The target is a DUF2141 domain-containing protein from Azospirillum.

Target sequence: MIAPVTLLALAAAGTASAGELRATVRNVKPNQGKVMIALFDSAEAQAAKAPRAGYFAAAVGTELVAVFPDLPAGRYGLIAFQDLDNDGELATGLFGIPAEPHGFSRSARGSFGPPKFDDYAVPVGASGVVTTEIRLVE

Starting nanobody (VHH), numbered sequentially like the target: QVQLVESGGGLVQPGGSLRLSCVDSRSISPFQRTNWYRQAPGKERELVAALNPYGKTKYADSVKGRFTISRDNAKNTVYLQMRDLKPEDTAVYYCNLGLFSSDPSGPWGQGTQVTVSS

Predicted complex (target, then binder):
Amino acid sequence: MIAPVTLLALAAAGTASAGELRATVRNVKPNQGKVMIALFDSAEAQAAKAPRAGYFAAAVGTELVAVFPDLPAGRYGLIAFQDLDNDGELATGLFGIPAEPHGFSRSARGSFGPPKFDDYAVPVGASGVVTTEIRLVE
Amino acid sequence: QVQLVESGGGLVQPGGSLRLSCVDSRSISPFQRTNWYRQAPGKERELVAALNPYGKTKYADSVKGRFTISRDNAKNTVYLQMRDLKPEDTAVYYCNLGLFSSDPSGPWGQGTQVTVSS
Repeated sequence: MIAPVTLLALAAAGTASAGELRATVRNVKPNQGKVMIALFDSAEAQAAKAPRAGYFAAAVGTELVAVFPDLPAGRYGLIAFQDLDNDGELATGLFGIPAEPHGFSRSARGSFGPPKFDDYAVPVGASGVVTTEIRLVE
Repeated sequence: QVQLVESGGGLVQPGGSLRLSCVDSRSISPFQRTNWYRQAPGKERELVAALNPYGKTKYADSVKGRFTISRDNAKNTVYLQMRDLKPEDTAVYYCNLGLFSSDPSGPWGQGTQVTVSS
């Protein structure tokens, strides 16, 4: 009974498992527009602007929590921005740097330009809950 | 992998109508901006219509009142309904997805030819 733990673990690992990722978005400007979050499951998906999932909500407080349930085991990158004028677009400034508040999972930052997918990707297991922080910056 | 397939083009007389379709091999997310572009011979590709994640639409001035963009999430399909077609609408039409900006994303599809001839 106890000795089959390895067999039970192998069998259990192959069935109906899903992880959950929770993102706390901080430094939100309250009562201005919406916070949008896109979840990508690969660098290729991010480059293609093809998110696996998304979330948006009115910016009522200085932070919010977004929940992404039912995720297969893998690595996930989150990109958030605060869409201050509700046009569904991230305003960009000089050199393509976002002009509106924005952030990446793990509060990742790039040295010059945005961080690479591997810098902000969050590992999610076959089960359980993983948390990450996205600090919006201007 | 993401692949967009445009269809519904053809040869039509001035004043006629066509409905273009854009199908995504992945589920088109309601969180994505969806766009129609066109490119006439010798001209730059131009935005024709856009539908943002909040349901707001945007149209080029040259097609306002004649073209309607819409989305059917159950079918993973975005449509461009074109009415009162003019010779100036002759072009290859492309759909493309955006997320946080109006800049086109990914690779372009093959497009669908619309020809309006008198």

Every structure and outcome here comes from computation, not from a laboratory assay.

## Mutant 1: Y54F and P104S

The substitutions Y54F in the binder's CDR2 and P104S in CDR3 are together predicted to impair binding. Y54 originally rests against target K34, M36, F56, D83, N86 and G88 and forms a hydrogen bond with D83, whereas P104 only grazes target K49. Phenylalanine lacks the hydroxyl for that bond, and serine loosens the backbone. The mutant has no reliably placed complex, and the effects of the two changes cannot be separated.

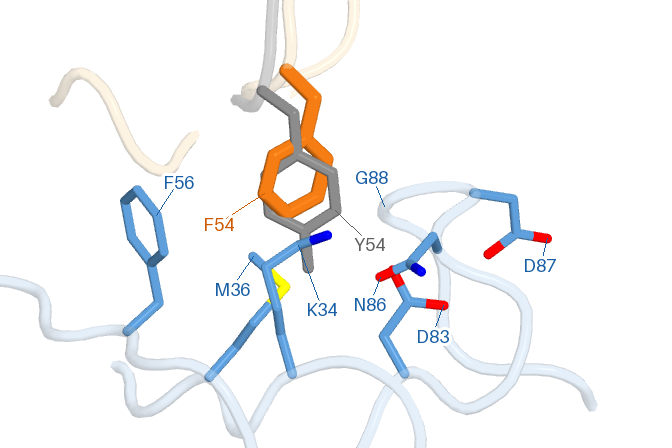
Y54F beside target K34, M36, F56, D83 and N86 to G88, with the old side chain gray, the new one orange and target residues blue. Only one of the repeated predictions is pictured each time, with dashes for its possible hydrogen bonds; the text follows the consensus of the predictions, so the two can differ.

## Mutant 2: R33N

With R33N in CDR1, the modelled interface deteriorates. The binder's arginine lies against target E89, in a loop, and forms a salt bridge with it. Asparagine is shorter and neutral, so losing that charge pair is a likely cause, although the mutant's position is too uncertain to show new contacts.

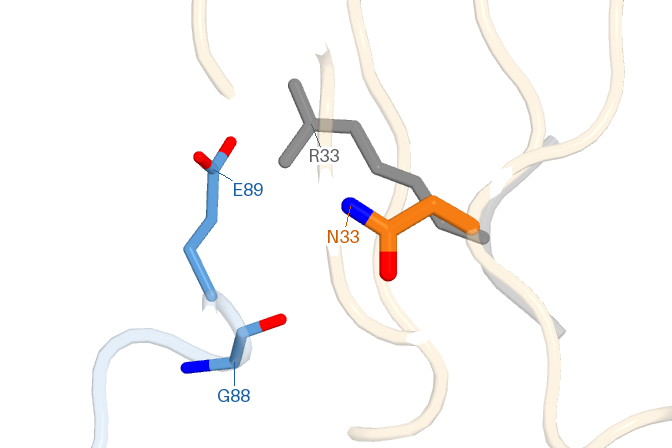
R33N with target G88 and E89.

## Mutant 3: Y54V and F100L

Combining Y54V with F100L in CDR3 is predicted to impair binding. In the starting design, F100 nestles against target I79, F81 and L90, and its backbone forms a hydrogen bond with that of L90. Both substitutions replace an aromatic ring with a smaller aliphatic group, which may leave hydrophobic surface uncovered. No dependable binding arrangement emerges, and either change could be responsible.

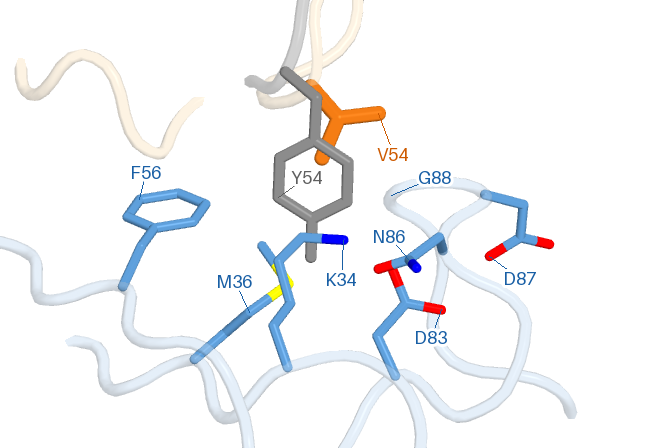
Y54V with target K34, M36, F56, D83 and N86 to G88.

## Mutant 4: Y54F

Y54F alone makes the modelled interface deteriorate. The ring remains, but the hydroxyl that bonds to target D83 is gone, and the binder no longer settles convincingly on the target. This suggests that the starting design depends on that bond, and shows that mutant 1 would have fared poorly even without P104S.

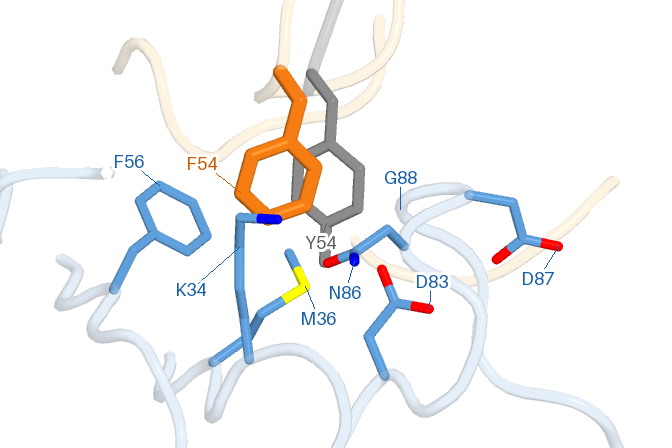
Y54F among target K34, M36, F56, D83 and N86 to G88.

## Mutant 5: S102T

S102T in CDR3 leaves predicted binding essentially unchanged. Serine only brushes target E89, and threonine makes no lasting contact. Elsewhere, binder F100 trades target I79 for M36, while V2 loses its contact with target A50 and R33 lies less closely against E89. Position 102 appears peripheral, and the starting sequence remains the best design so far.

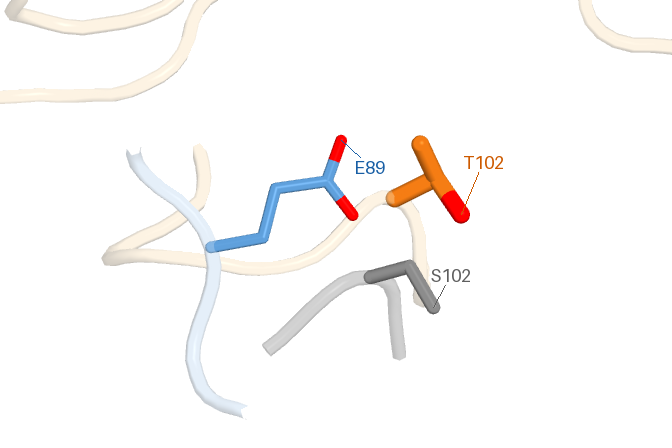
S102T and target E89.

## Mutant 6: R26P

Binding is predicted to be impaired by R26P in CDR1. The binder's arginine forms a salt bridge with target D41 and a hydrogen bond to the backbone of A50. Proline can supply neither, and it also restricts the loop's shape. Either effect could explain why the mutant has no well-defined placement.

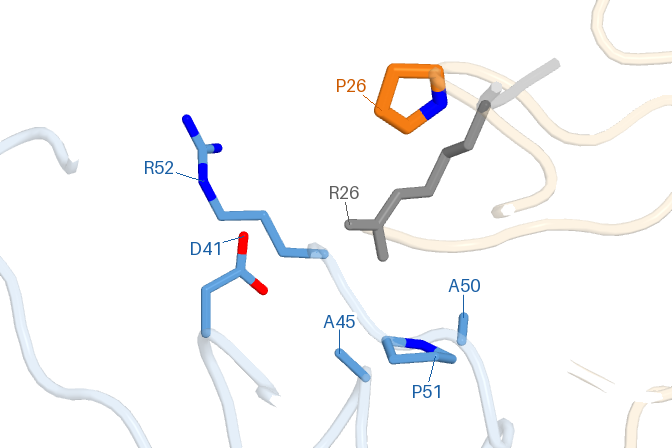
R26P with target D41, A45, A50, P51 and R52.

## Mutant 7: Y54F and S102R

The modelled interface deteriorates when Y54F is paired with S102R. An arginine at 102 could in principle pair with target E89, which the serine scarcely reaches, but there is no trustworthy complex in which to see this. Since removing the bond to target D83 through Y54F is already unfavorable here, the result shows only that arginine does not compensate.

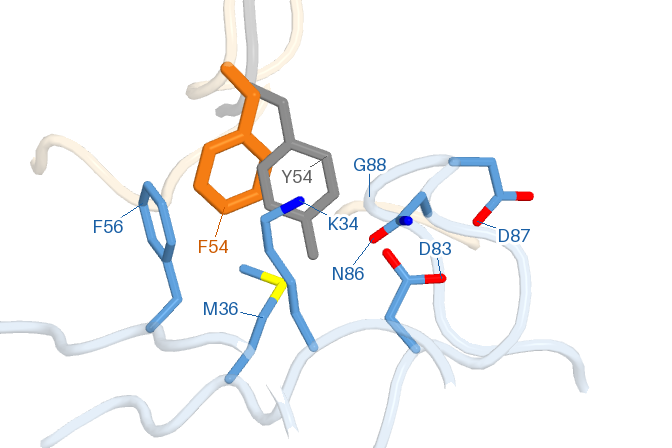
Y54F, with the mutant laid onto the earlier design's pose, beside target K34, M36, F56, D83 and N86 to G88.

## Mutant 8: R33Q and L99I

R33Q and the CDR3 substitution L99I are jointly predicted to impair binding. Glutamine cannot maintain the salt bridge to target E89. L99 sits against target A38, F40 and P51, where isoleucine, branching nearer the backbone, may fit differently. The mutant's placement is uncertain. The charge loss echoes mutant 2, but the share of each substitution is unknown.

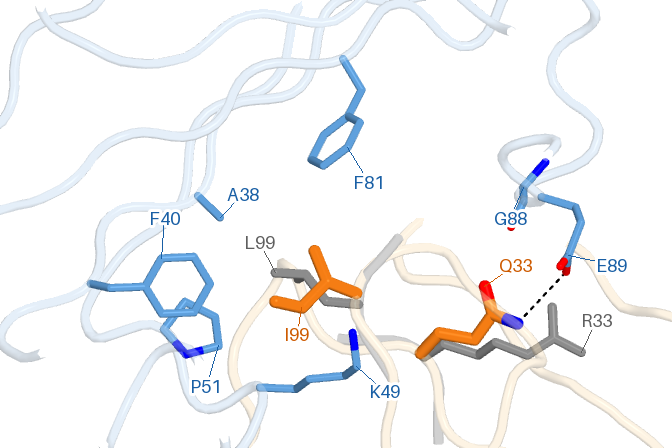
L99I and R33Q with target A38, F40, K49, P51, F81, G88 and E89.

## Mutant 9: L99Y and F100W

With L99Y and F100W, the modelled interface improves. Y99 keeps leucine's contacts with target A38, F40 and P51 and also reaches K49. W100 retains F81 and the backbone hydrogen bond to L90, but its packing shifts from I79 and L90 toward M36, I37 and A38.

Elsewhere, binder I28 meets target A53 and S105 bonds to the backbone of target K49, while V2 and R33 lose their packing against A50 and E89, respectively. The larger rings plausibly cover the target's hydrophobic strands more fully, though neither can be credited alone. Both are carried forward in the best design so far.

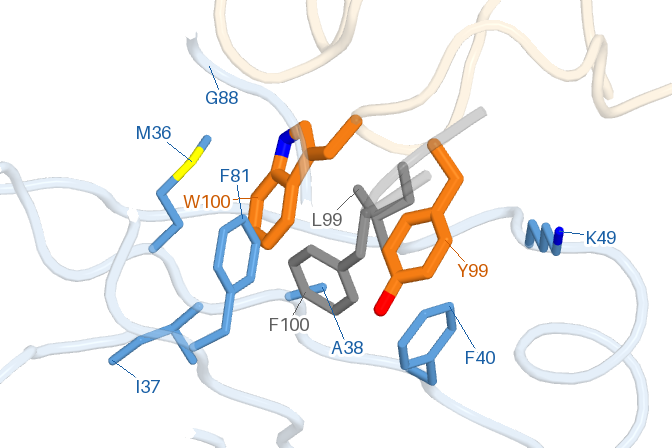
F100W and L99Y with target M36, I37, A38, F40, K49, F81 and G88.

## Mutant 10: P104G

P104G is predicted to improve binding. Neither proline nor glycine holds a persistent contact with the target in this background. Binder P107 gains a contact with target A50, but Y99 loses A38 and P51, and S105 loses its hydrogen bond to K49. These contacts do not explain the gain; glycine may let CDR3 adopt a more comfortable shape. G104 joins the best design so far.

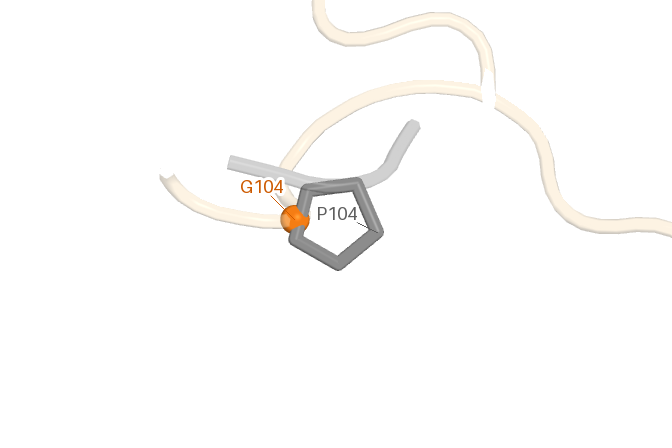
P104G, with no target residue close enough to be drawn.

## Mutant 11: Y99Q

The modelled interface deteriorates sharply with Y99Q. In the best design so far, the tyrosine lies against target F40 and K49, and with glutamine the binder finds no secure position. A flexible, polar side chain probably covers this surface less well than a ring or the original leucine.

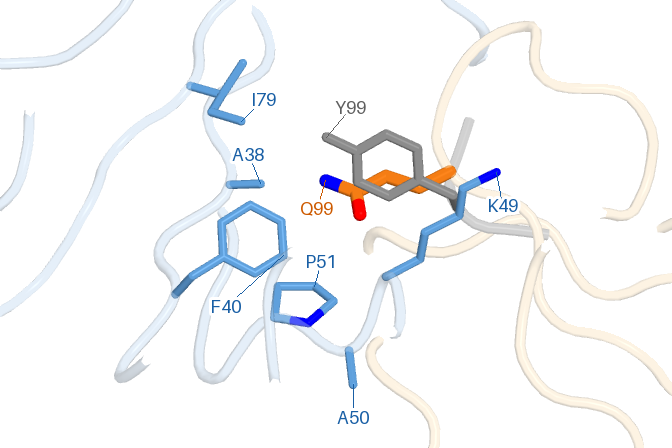
Y99Q with target A38, F40, K49, A50, P51 and I79.

## Mutant 12: Y54H

Y54H is predicted to impair binding severely. Tyrosine spans target K34, M36, F56 and the loop from N86 to G88 while bonding to D83. Histidine is smaller and more polar, so it may be a poorer partner for M36 and F56. The complex is too uncertain to confirm this.

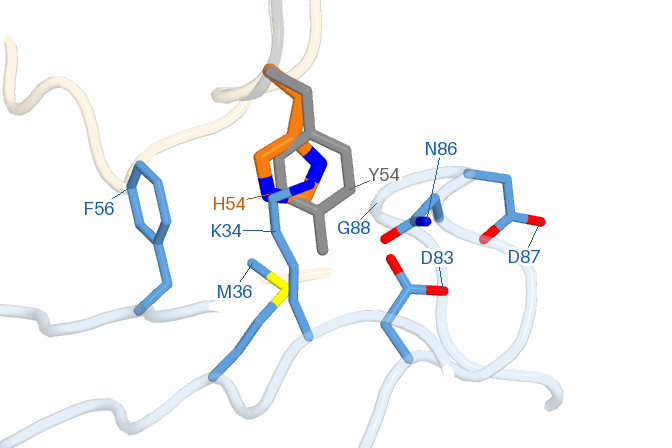
Y54H with target K34, M36, F56, D83 and N86 to G88.

## Mutant 13: Q32F

Q32F in CDR1 is predicted to improve binding greatly. Glutamine touches only target P51, whereas phenylalanine also covers A38, A53 and G54. These small strand residues leave room for a ring, which probably buries nonpolar surface that glutamine leaves open. Binder Y99 also regains A38 and P51. The gain comes despite binder R26 now lying near the like-charged target R52, and F32 enters the best design so far.

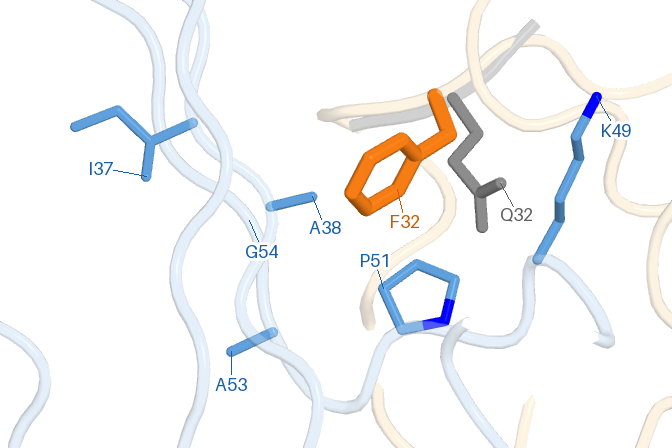
Q32F with target I37, A38, K49, P51, A53 and G54.

## Mutant 14: F32A

With F32A, the modelled interface deteriorates markedly. Alanine keeps none of the ring's steady contacts with target A38, P51, A53 and G54. This supports the inference that the patch needs a side chain large enough to fill it, and that nonpolar character alone is insufficient.

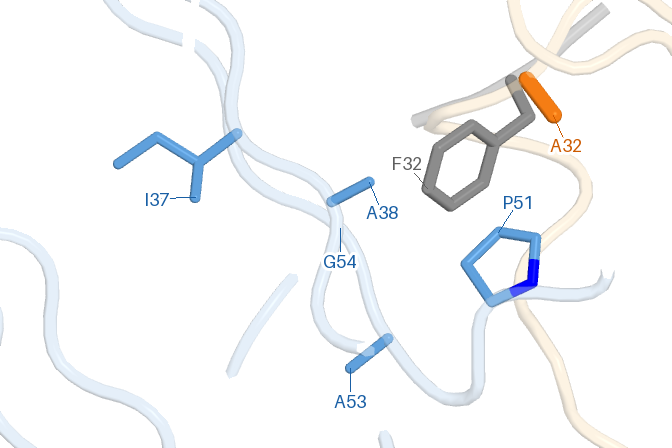
F32A with target I37, A38, P51, A53 and G54.

## Mutant 15: Y54F

Made in the best design so far, Y54F has little effect on predicted binding. F54 loses contact with target D83, including the hydrogen bond, but keeps K34, M36, F56 and N86 to G88. Binder Q1 also gains a contact with target A45. The contrast with mutant 4 suggests that improved packing elsewhere has made the hydroxyl dispensable. With no gain from the change, Y54 stays.

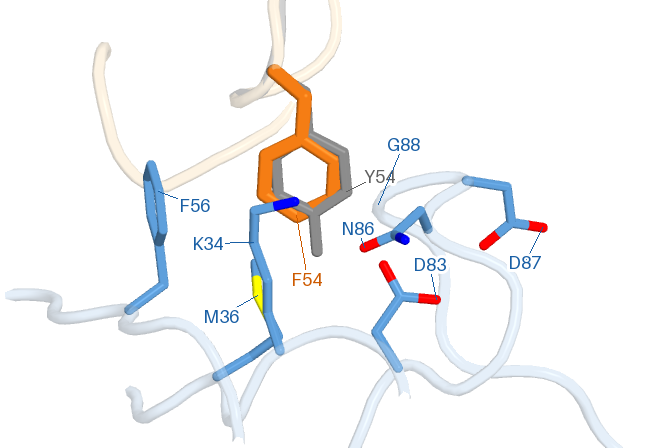
Y54F against target K34, M36, F56, D83 and N86 to G88.

## The resulting design

The best design overall is mutant 13, carrying Q32F, L99Y, F100W and P104G. Its interface is modelled with confidence, and it is predicted to bind far better than the starting nanobody.

Final sequence: QVQLVESGGGLVQPGGSLRLSCVDSRSISPFFRTNWYRQAPGKERELVAALNPYGKTKYADSVKGRFTISRDNAKNTVYLQMRDLKPEDTAVYYCNLGYWSSDGSGPWGQGTQVTVSS

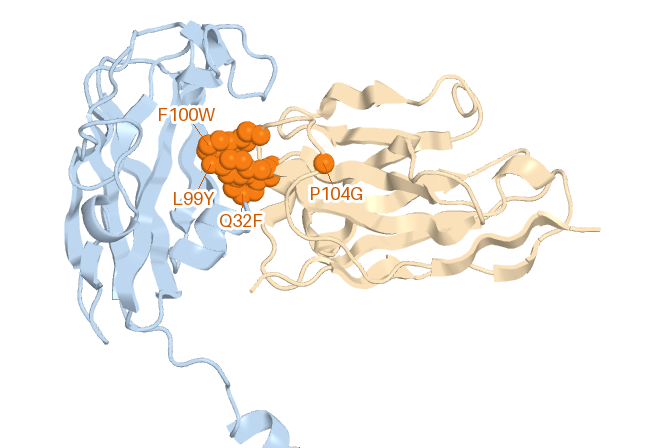
The whole final complex, with the target pale blue, the binder pale orange and side chains that differ from the start shown as orange spheres.

## What this target wants

The predictions favor broad aromatic coverage of the target's strands. Binder F32 fills the patch at target A38, P51, A53 and G54, beside F31, which lies on G54 to F56. Y99 and W100, favored as a pair, cover target M36 to A38, F40 and F81, with a backbone hydrogen bond to L90. Position 54 suits a six-membered aromatic ring against target M36 and F56. Tyrosine is the safer choice, because its bond to D83 appears to matter when the rest of the interface is weaker.

Around this core, the predictions favor arginine at binder position 33, opposite target E89, and glycine over proline at 104. They disfavor alanine at 32, histidine at 54 and glutamine at 99. In the starting design, they also disfavor asparagine at 33 and proline at 26, although R26 no longer pairs with target D41 in the final model.